# Minibinder variants against bacterial FolD

The target was the bacterial bifunctional protein FolD.

Target sequence: MAAKIISGINIAKQIKQNIAQKIAQYIVNGYRRPGLAVILVGADPASQVYVNSKRKSCAEIGIESKYYDLPATITEVELLSIIQRLNSDEMIDGILVQLPLPEHINPIHITEAISSDKDVDGFHPYNVGRLCQKIPTLRSCTSYGVMKLLESTHIDLSGLHAVIVGASNIVGRPMAMELLLAGCTVTITHSRTKNLVDHLSSADIVIVGIGHPNFVKGEWLKQGAIVIDVGINRDTYSKKLVGDVDFLTAEAKASFITPVPGGVGPMTVAMLMQNTLQAYEHHLQAV

Starting binder sequence: KPWDLSEKELEAIAKDYLKAEKEFKKTGDDDNADRVKIEFYMVIDDYEELVKAFEKMADKLDN

A model of the two together, with the target as the first chain:
């Protein structure tokens, strides 16, 4: 029996529509628009296109976006000064610093300088720490998006065994905390893991994000596993975009599977918009 | 068309992705390279036709 496909495109579209409806209601009731500041440093042409895509998405949803296109020569002190002004700006609910940064700027310093209540990417150690302590606030966009994909299956996740393949700060680490919050037993695996296939064979949920095309094979998986593929790679043989999971063999074993493309990727933008709305609503409640 | 990208803009995205993929393979667990690949999804993954256009452009650039 072939797996059911979890369409990230369709789920992201519904989430964005719900956000737009909420913002439209706030505007009708006389409230200001949510504000998102996007900072680029030394942006090349591809980064400008990413920013324009975000700007278009914000406009469609009703979020006021403000873009800071900064030269690659800006000092870390100058960038921190801009961030501090945005932290204090009552019209700005979220601050996003577009990676990559020039080598002379430490991204950890930048992430920590963003006010935790405006950290719409969800990478600030404070917000990750609150997730770890079962009192989450703003959540990391990719891992939060995966939780929305899992929720769409209507499967009760509590007590299930979740195996994460990959331990990055972007995906694997916050993903573990999200699954733990949902009541899963979590096994986190990485390049130093011994007997990876044994861990995968017992997994009810498999999350893969390691950047290696077609790495996880269907024969390694438990029958009926839910498979979430966070990877995107160019397959050297077919020249097509593929994930970290061998989709054909995994589809034959899984109950639910995300495709690549069209799975996790579309959720990232939707969760950025959700975090911006959440931050906005929080700020509106502050006296 | 559901997207508003020129061929030049698509070429720039393809070059950035291919560069990020090379850097990721060299360093492994590189959070910056992961962010670039995720940002790529943000631009093109809503549109299957755009994904196919990217695959064609990337193949062309590899040669």
């Amino acid at each position: 029996m072939a797996a059911k496909i979890i369409s990230g495109i369709n789920i992201a579209k519904q989430i964005k529509q719900n956000i737009a409806q909420k913002i439209a209601q706030y505007i009708v009731n006389g409230y200001r628009r949510p504000g998102l500041a996007v900072i680029l440093v030394g942006a090349d042409p591809a980064s400008q296109v990413y920013v324009n895509s975000k700007r278009k998405s914000c406009a469609e949803i009703g979020i006021e976006s403000k873009y800071y296109d900064l030269p690659a020569t800006i000092t870390e002190v100058e960038l921190l000064s801009i961030i501090q002004r945005l932290n204090s700006d009552e019209m700005i609910d979220g601050i996003l610093v577009q990676l990559p940064l020039p080598e002379h700027i430490n991204p950890i310093h930048i992430t920590e300088a963003i006010s935790s209540d405006k950290d719409v990417d969800g990478f600030h150690p404070y917000n990750v720490g609150r997730l770890c302590q079962k009192i989450p606030t703003l959540r990391s966009c990719t891992s939060y998006g995966v939780m929305k994909l899992l929720e769409s299956t209507h499967i009760d996740l509590s007590g299930l065994h979740a195996v994460i393949v990959g331990a990055s700060n972007i995906v694997g680490r916050p993903m573990a905390m999200e699954l733990l919050l949902a009541g899963c037993t979590v096994t986190i695996t990485h390049s130093r893991t011994k007997n990876l296939v044994d861990h995968l064979s017992s997994a009810d949920i498999v999350i893969v994000g390691i950047g290696h095309p077609n790495f996880v094979k269907g024969e390694w998986l438990k029958q009926g596993a839910i498979v979430i593929d966070v990877g995107i790679n160019r397959d050297t043989y077919s020249k097509k975009l593929v994930g970290d999971v061998d989709f054909l063999t995994a589809e034959a074993k899984a109950s639910f599977i995300t495709p690549v493309p069209g799975g996790v990727g579309p959720m990232t933008v939707a969760m950025l918009m959700q975090n911006t709305l959440q931050a906005y609503e929080h700020h509106l409640q502050a006296v | 068309k559901p997207w508003d990208l020129s061929e030049k803009e698509l070429e720039a995205i393809a070059k950035d992705y291919l560069k990020a993929e090379k850097e990721f393979k060299k360093t492994g667990d590189d959070d910056n390279a992961d962010r670039v690949k995720i940002e790529f999804y943000m631009v093109i993954d809503d549109y299957e036709e755009l994904v196919k256009a990217f695959e064609k452009m990337a193949d062309k650039l590899d040669n």

All structures were predicted, and the binding outcomes were computed from them rather than measured.

## The middle of helix 2 and the adjoining helix 1

Round 1 introduced Tyr41Asp into the starting binder, and predicted affinity for FolD rose sharply. Tyr41, on binder helix 2, had rested against target Ile232, Val260, Pro261 and Gly265. Aspartate kept the contacts with Ile232 and Gly265 and added a hydrogen bond to the Gly265 backbone. A short carboxylate able to accept a bond from a backbone amide probably suited this site better than a bulky ring. Binder Arg35 also shifted from target Phe123 and Ile170 toward Pro100 and the Leu99 backbone. This variant became the template, meaning the best design so far, on which new mutations were made.

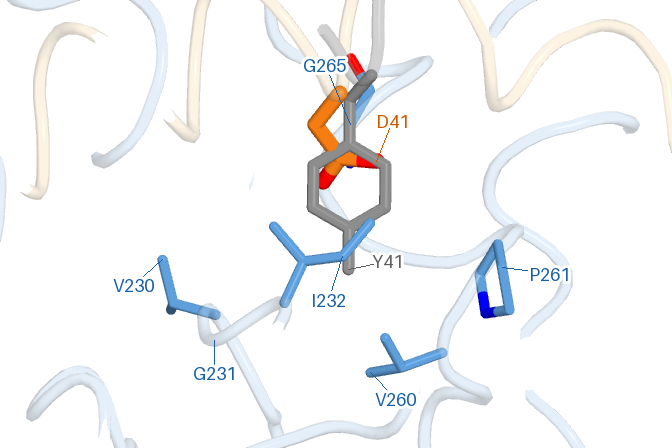
Tyr41Asp, with the old side chain in gray, the new one in orange, and target residues including Ile232, Pro261 and Gly265 in blue. Only one of the repeated predictions is pictured each time, with dashes for its possible hydrogen bonds; only those that persist from model to model count as bonds in the text.

In round 2, the binder bearing Tyr17Thr/Glu39His was predicted to engage FolD far less tightly than the template. Tyr17, on helix 1, had lain against target Asn233 and Arg234 and hydrogen-bonded to the backbone of Ile232 and Arg234. Glu39, on helix 2, had contacted target Tyr50, formed a salt bridge with Lys54 and hydrogen-bonded to Gln98. The variant could not be placed reliably on the target, so its contacts were unknown. Loss of the ring, the negative charge or both could have been responsible, and the template was kept.

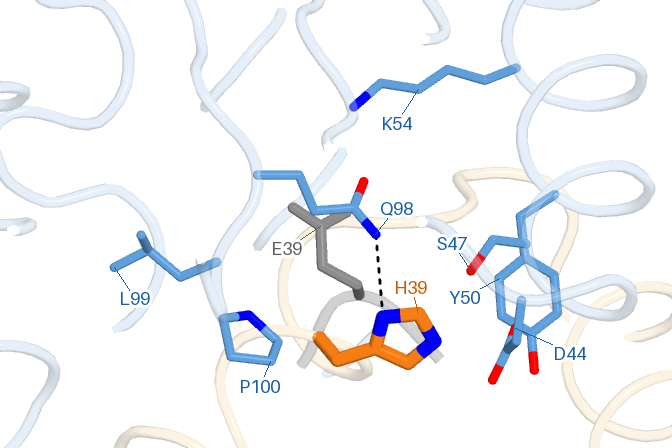
Glu39His beside target Tyr50, Lys54 and Gln98.

## Helix 1 and the two ends of helix 2

Round 3 tested Glu9Ser/Ile13Leu, which gave a predicted hit comparable to the template. On helix 1, Ser9 only grazed target Val49, against which the glutamate had rested. Leu13 retained target Tyr50 but lost the isoleucine's contacts with Ala46 and Val49. Elsewhere, binder Asp59 gained a salt bridge with target Arg234. The lost contacts appeared to be either minor or compensated, and neither mutation was carried forward.

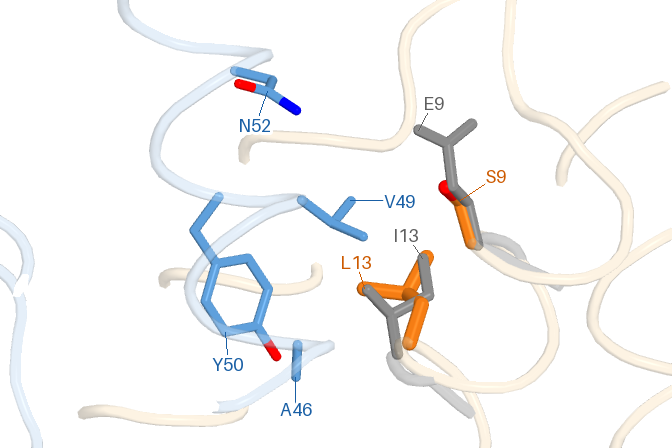
Ile13Leu and Glu9Ser near target Ala46, Val49 and Tyr50.

In terms of binding FolD, Ala12Val/Asp45Asn left the round 4 binder predicted to be on par with the template. The larger Val12 reached target Ala46 as well as Pro45. At the end of helix 2, Asp45 had contacted target Pro261 and Pro266 and hydrogen-bonded to the Gly262 backbone, whereas Asn45 merely brushed Pro261. That hydrogen bond therefore seemed dispensable, although gains elsewhere could have masked its loss. The template was unchanged.

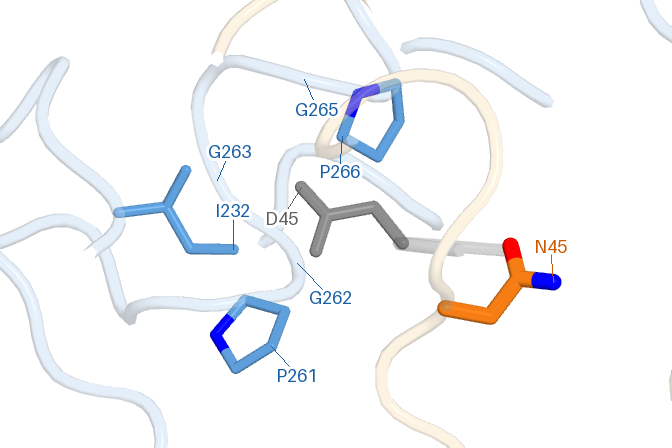
Asp45Asn next to target Pro261, Gly262 and Pro266.

For Asp16Leu/Asp34Ser in round 5, the computed verdict was that binding worsened. Leu16 removed a negative charge from beside target Asp44 and still touched Ala46, but it could not keep the hydrogen bond to Tyr50. Ser34, early in helix 2, lost the aspartate's hydrogen bond to target Ser168 and most of its contact with Ile170. Binder Arg35 also lost its bond to the target Leu99 backbone. These losses may together have outweighed any relief of charge repulsion, and the pair was dropped.

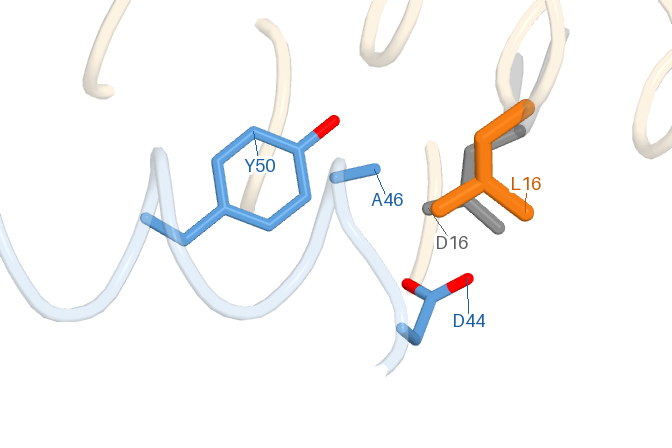
Asp16Leu with target Asp44, Ala46 and Tyr50.

When the binder carried Tyr17Gly/Asp45Ser in round 6, its predicted affinity fell steeply. No dependable model of the complex emerged. Glycine removed the ring that had lain along target Asn233 and Arg234, and it also tends to destabilize helices. Serine shortened the side chain facing target Pro261 and Pro266. Because position 45 had tolerated a change in round 4, Tyr17Gly was the likelier cause, though it was not tested alone. The template stayed in place.

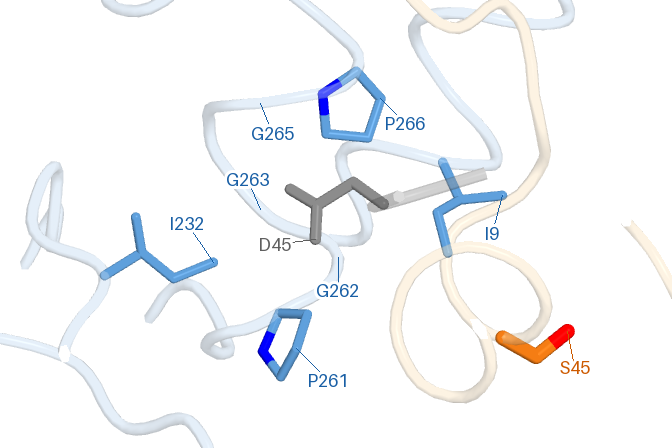
Asp45Ser, with the variant overlaid on the template's pose, near target Pro261, Gly262 and Pro266.

In round 7, the binder bearing Asp34Leu/Asp45Ala was predicted to engage FolD more tightly than the template. Leu34 gave up the hydrogen bond to target Ser168 but, unlike the earlier serine, stayed against Ile170 and also reached Gly209. Ala45 kept only the contact with target Pro266. In addition, binder Arg35 regained target Ile170, and binder Glu55 formed a salt bridge with target Lys240. Nonpolar side chains plausibly suited these isoleucine and proline surfaces better than carboxylates, which are costly to strip of water. The two contributions could not be separated, and both mutations entered the template.

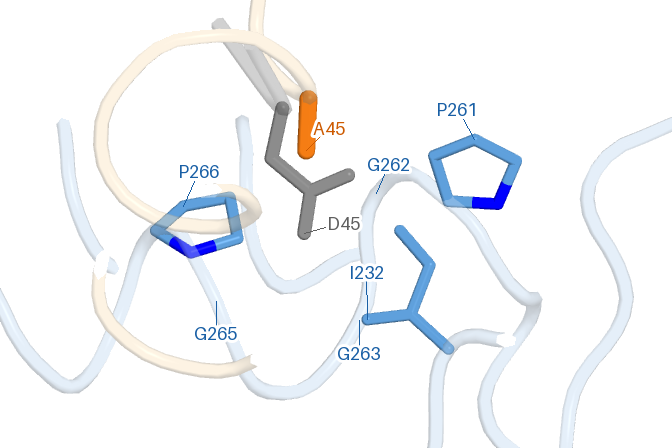
Asp45Ala facing target Pro261, Gly262 and Pro266.

## The surface around target Ile232 and Leu241

Round 8 tested Asp41Arg/Glu55Arg, which gave a far weaker predicted hit than the template. Both mutations reversed a charge. Asp41 had bonded to the target Gly265 backbone beside Ile232, while Glu55, on helix 3, had paired with target Lys240 and bonded to the Leu241 backbone. The variant had no trustworthy bound arrangement to inspect. Arginine may have been too long for the first site, repelled by Lys240 at the second, or both. Neither mutation was retained.

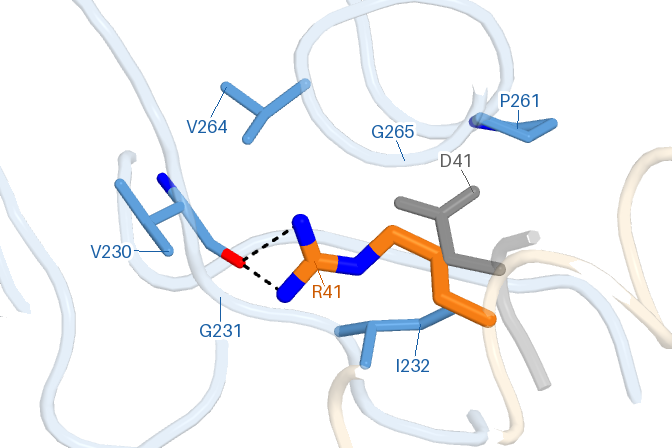
Asp41Arg among target Ile232, Pro261, Val264 and Gly265.

In terms of predicted binding, Tyr17Phe/Asp41Thr made the round 9 binder far inferior to the template. Phenylalanine kept the ring at position 17 but lacked the hydroxyl for bonding to the target backbone from Ile232 to Arg234. Threonine replaced the carboxylate near target Gly265 with a neutral, branched side chain less suited to a helix. The position of this variant on FolD was uncertain, so contacts could not show which change mattered. The template was kept.

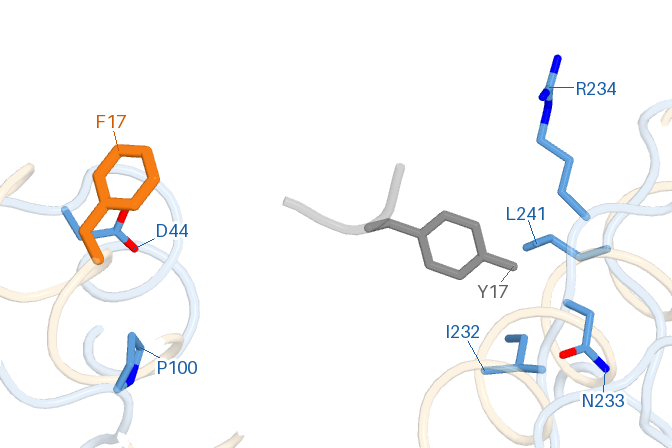
Tyr17Phe, with the variant overlaid on the template's pose, beside target Ile232, Asn233 and Arg234.

## The patches around target Ile210 and Tyr50

For Asp30Leu/Phe40Val in round 10, the computed verdict was that binding improved. Asp30, at the start of helix 2, had scarcely reached target Ser168, whereas leucine settled against both Ser168 and Ile210. Val40 gave up the phenylalanine's contacts with target Ile232 and Leu241 and met Tyr50 instead. Nearby, binder Lys37 bonded to the target Ile232 backbone, and binder Ile38 and Asp41 reached target Val230 and Pro261, respectively. The added nonpolar contact, a better seating of helix 2 without the ring, or both could explain the gain. Both mutations joined the template.

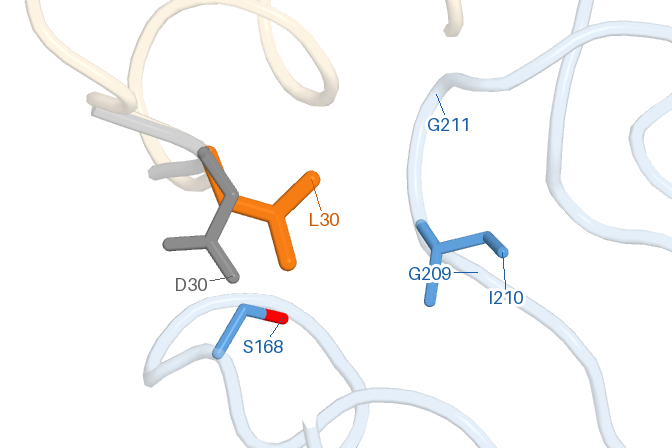
Asp30Leu near target Ser168, Gly209 and Ile210.

When the binder carried Asp16Ile/Val43Tyr in round 11, its predicted affinity fell. Tyr43, on helix 2, kept the valine's contacts with target Val49 and Tyr50 and added Ser53. Ile16 still touched target Ala46 but lost both the packing and the hydrogen bond with Tyr50, which binder Val40 no longer reached either. As in round 5, a nonpolar residue at position 16 accompanied a decline. This suggested that the hydrogen bond mattered, although crowding by Tyr43 could not be excluded. The pair was discarded.

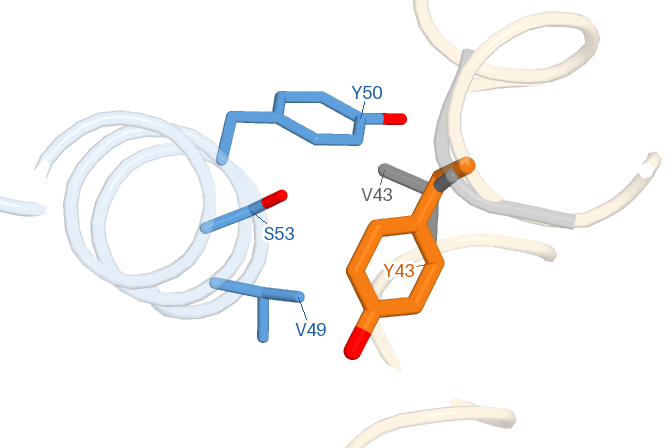
Val43Tyr against target Val49, Tyr50 and Ser53.

## The surfaces around target Arg234 and Pro266

In round 12, the binder bearing Tyr17Phe/Ala45Gly was predicted to engage FolD about as tightly as the template. Phe17 lost the hydrogen bond to the target Arg234 backbone but lay against Ile232, Asn233, Arg234 and Leu241. Gly45 only skimmed target Ile9, Pro261 and Pro266, where alanine had packed. The ring at position 17 thus seemed more important than its hydroxyl. That pointed to Asp41Thr as the likelier liability in round 9, although the templates differed. Neither mutation was adopted.

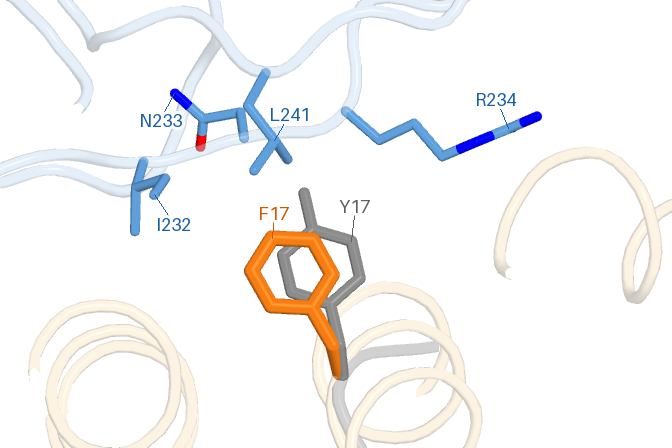
Tyr17Phe with target Ile232, Asn233, Arg234 and Leu241.

Round 13 tested Asp46Glu, which gave a predicted hit comparable to the template. In the binder loop after helix 2, both side chains made only glancing contact with target Ile9. Lengthening a peripheral residue while keeping its charge apparently mattered little, and the template was unchanged.

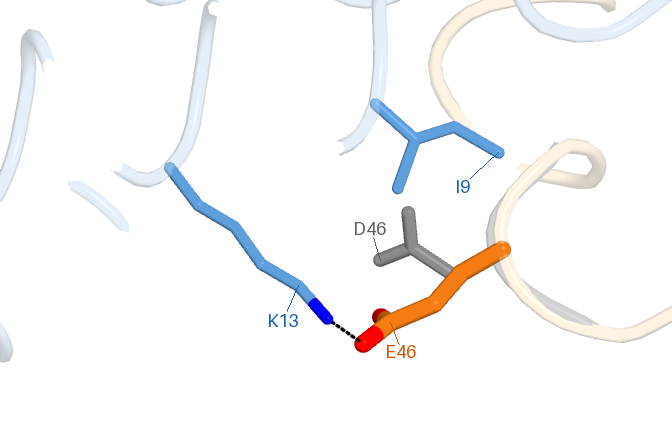
Asp46Glu near target Ile9 and Lys13.

In terms of predicted binding, Met42Leu/Asp59Glu put the round 14 binder on par with the template. Leu42, on helix 2, kept target Val269 and exchanged Tyr50 and Lys54 for Gly265 and Pro266. Glu59, on helix 3, lost the aspartate's salt bridge with target Arg234. One set of packing contacts may have substituted for another, and the salt bridge appeared nonessential in this combination. The mutations were not carried forward.

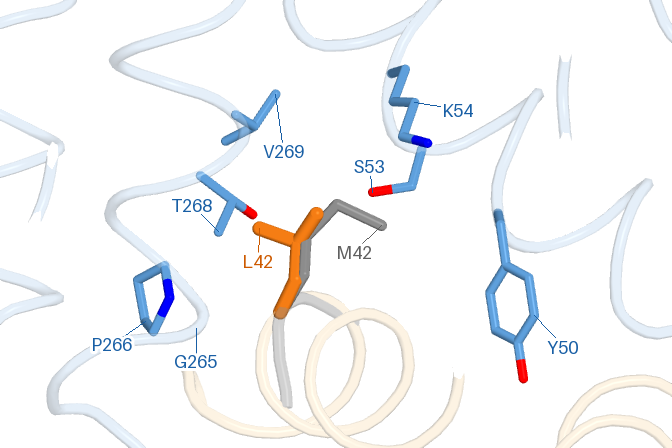
Met42Leu among target Tyr50, Lys54, Gly265, Pro266 and Val269.

## The complete interface

The best design overall was the round 10 template, which carried Asp30Leu/Asp34Leu/Phe40Val/Tyr41Asp/Asp45Ala. It was predicted to bind far better than the starting binder, and its interface was modelled with confidence.

Final binder sequence: KPWDLSEKELEAIAKDYLKAEKEFKKTGDLDNALRVKIEVDMVIADYEELVKAFEKMADKLDN

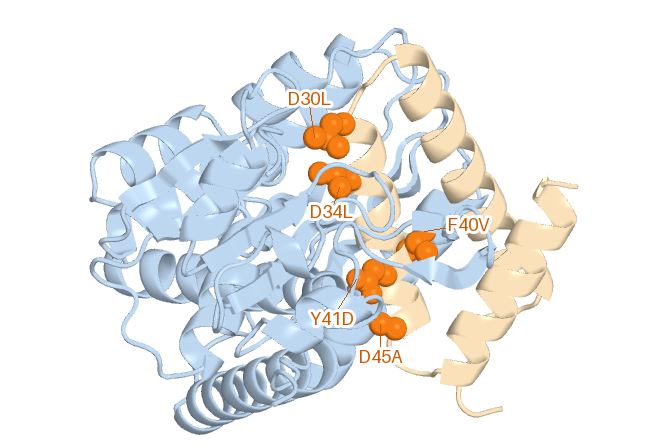
The final complex, with FolD in pale blue, the binder in pale orange and the side chains that differ from the start as orange spheres.

The predictions most clearly favored aspartate at binder position 41, which bonded to the backbone of target Gly262 and Gly265 in the final model. It was the only gain traced to a single mutation. Along the rest of helix 2, they favored leucines at 30 and 34 against target Ile210 and Ile170, valine at 40 beside target Tyr50, and alanine at 45 by target Pro266. Each of these was supported only as part of a pair, and position 45 tolerated other residues.

Paired mutations also suggested keeping an aromatic ring at binder position 17 against target Asn233 and Arg234, and a hydrogen-bonding aspartate at 16 for target Tyr50. Less certainly, they supported glutamates at 39 and 55, near target Lys54 and Lys240. Binder positions 9, 12, 13, 42, 46 and 59 accepted modest changes. The predictions disfavored tyrosine at 41, along with variants that placed arginine or threonine there, removed the ring at 17, or made position 16 nonpolar.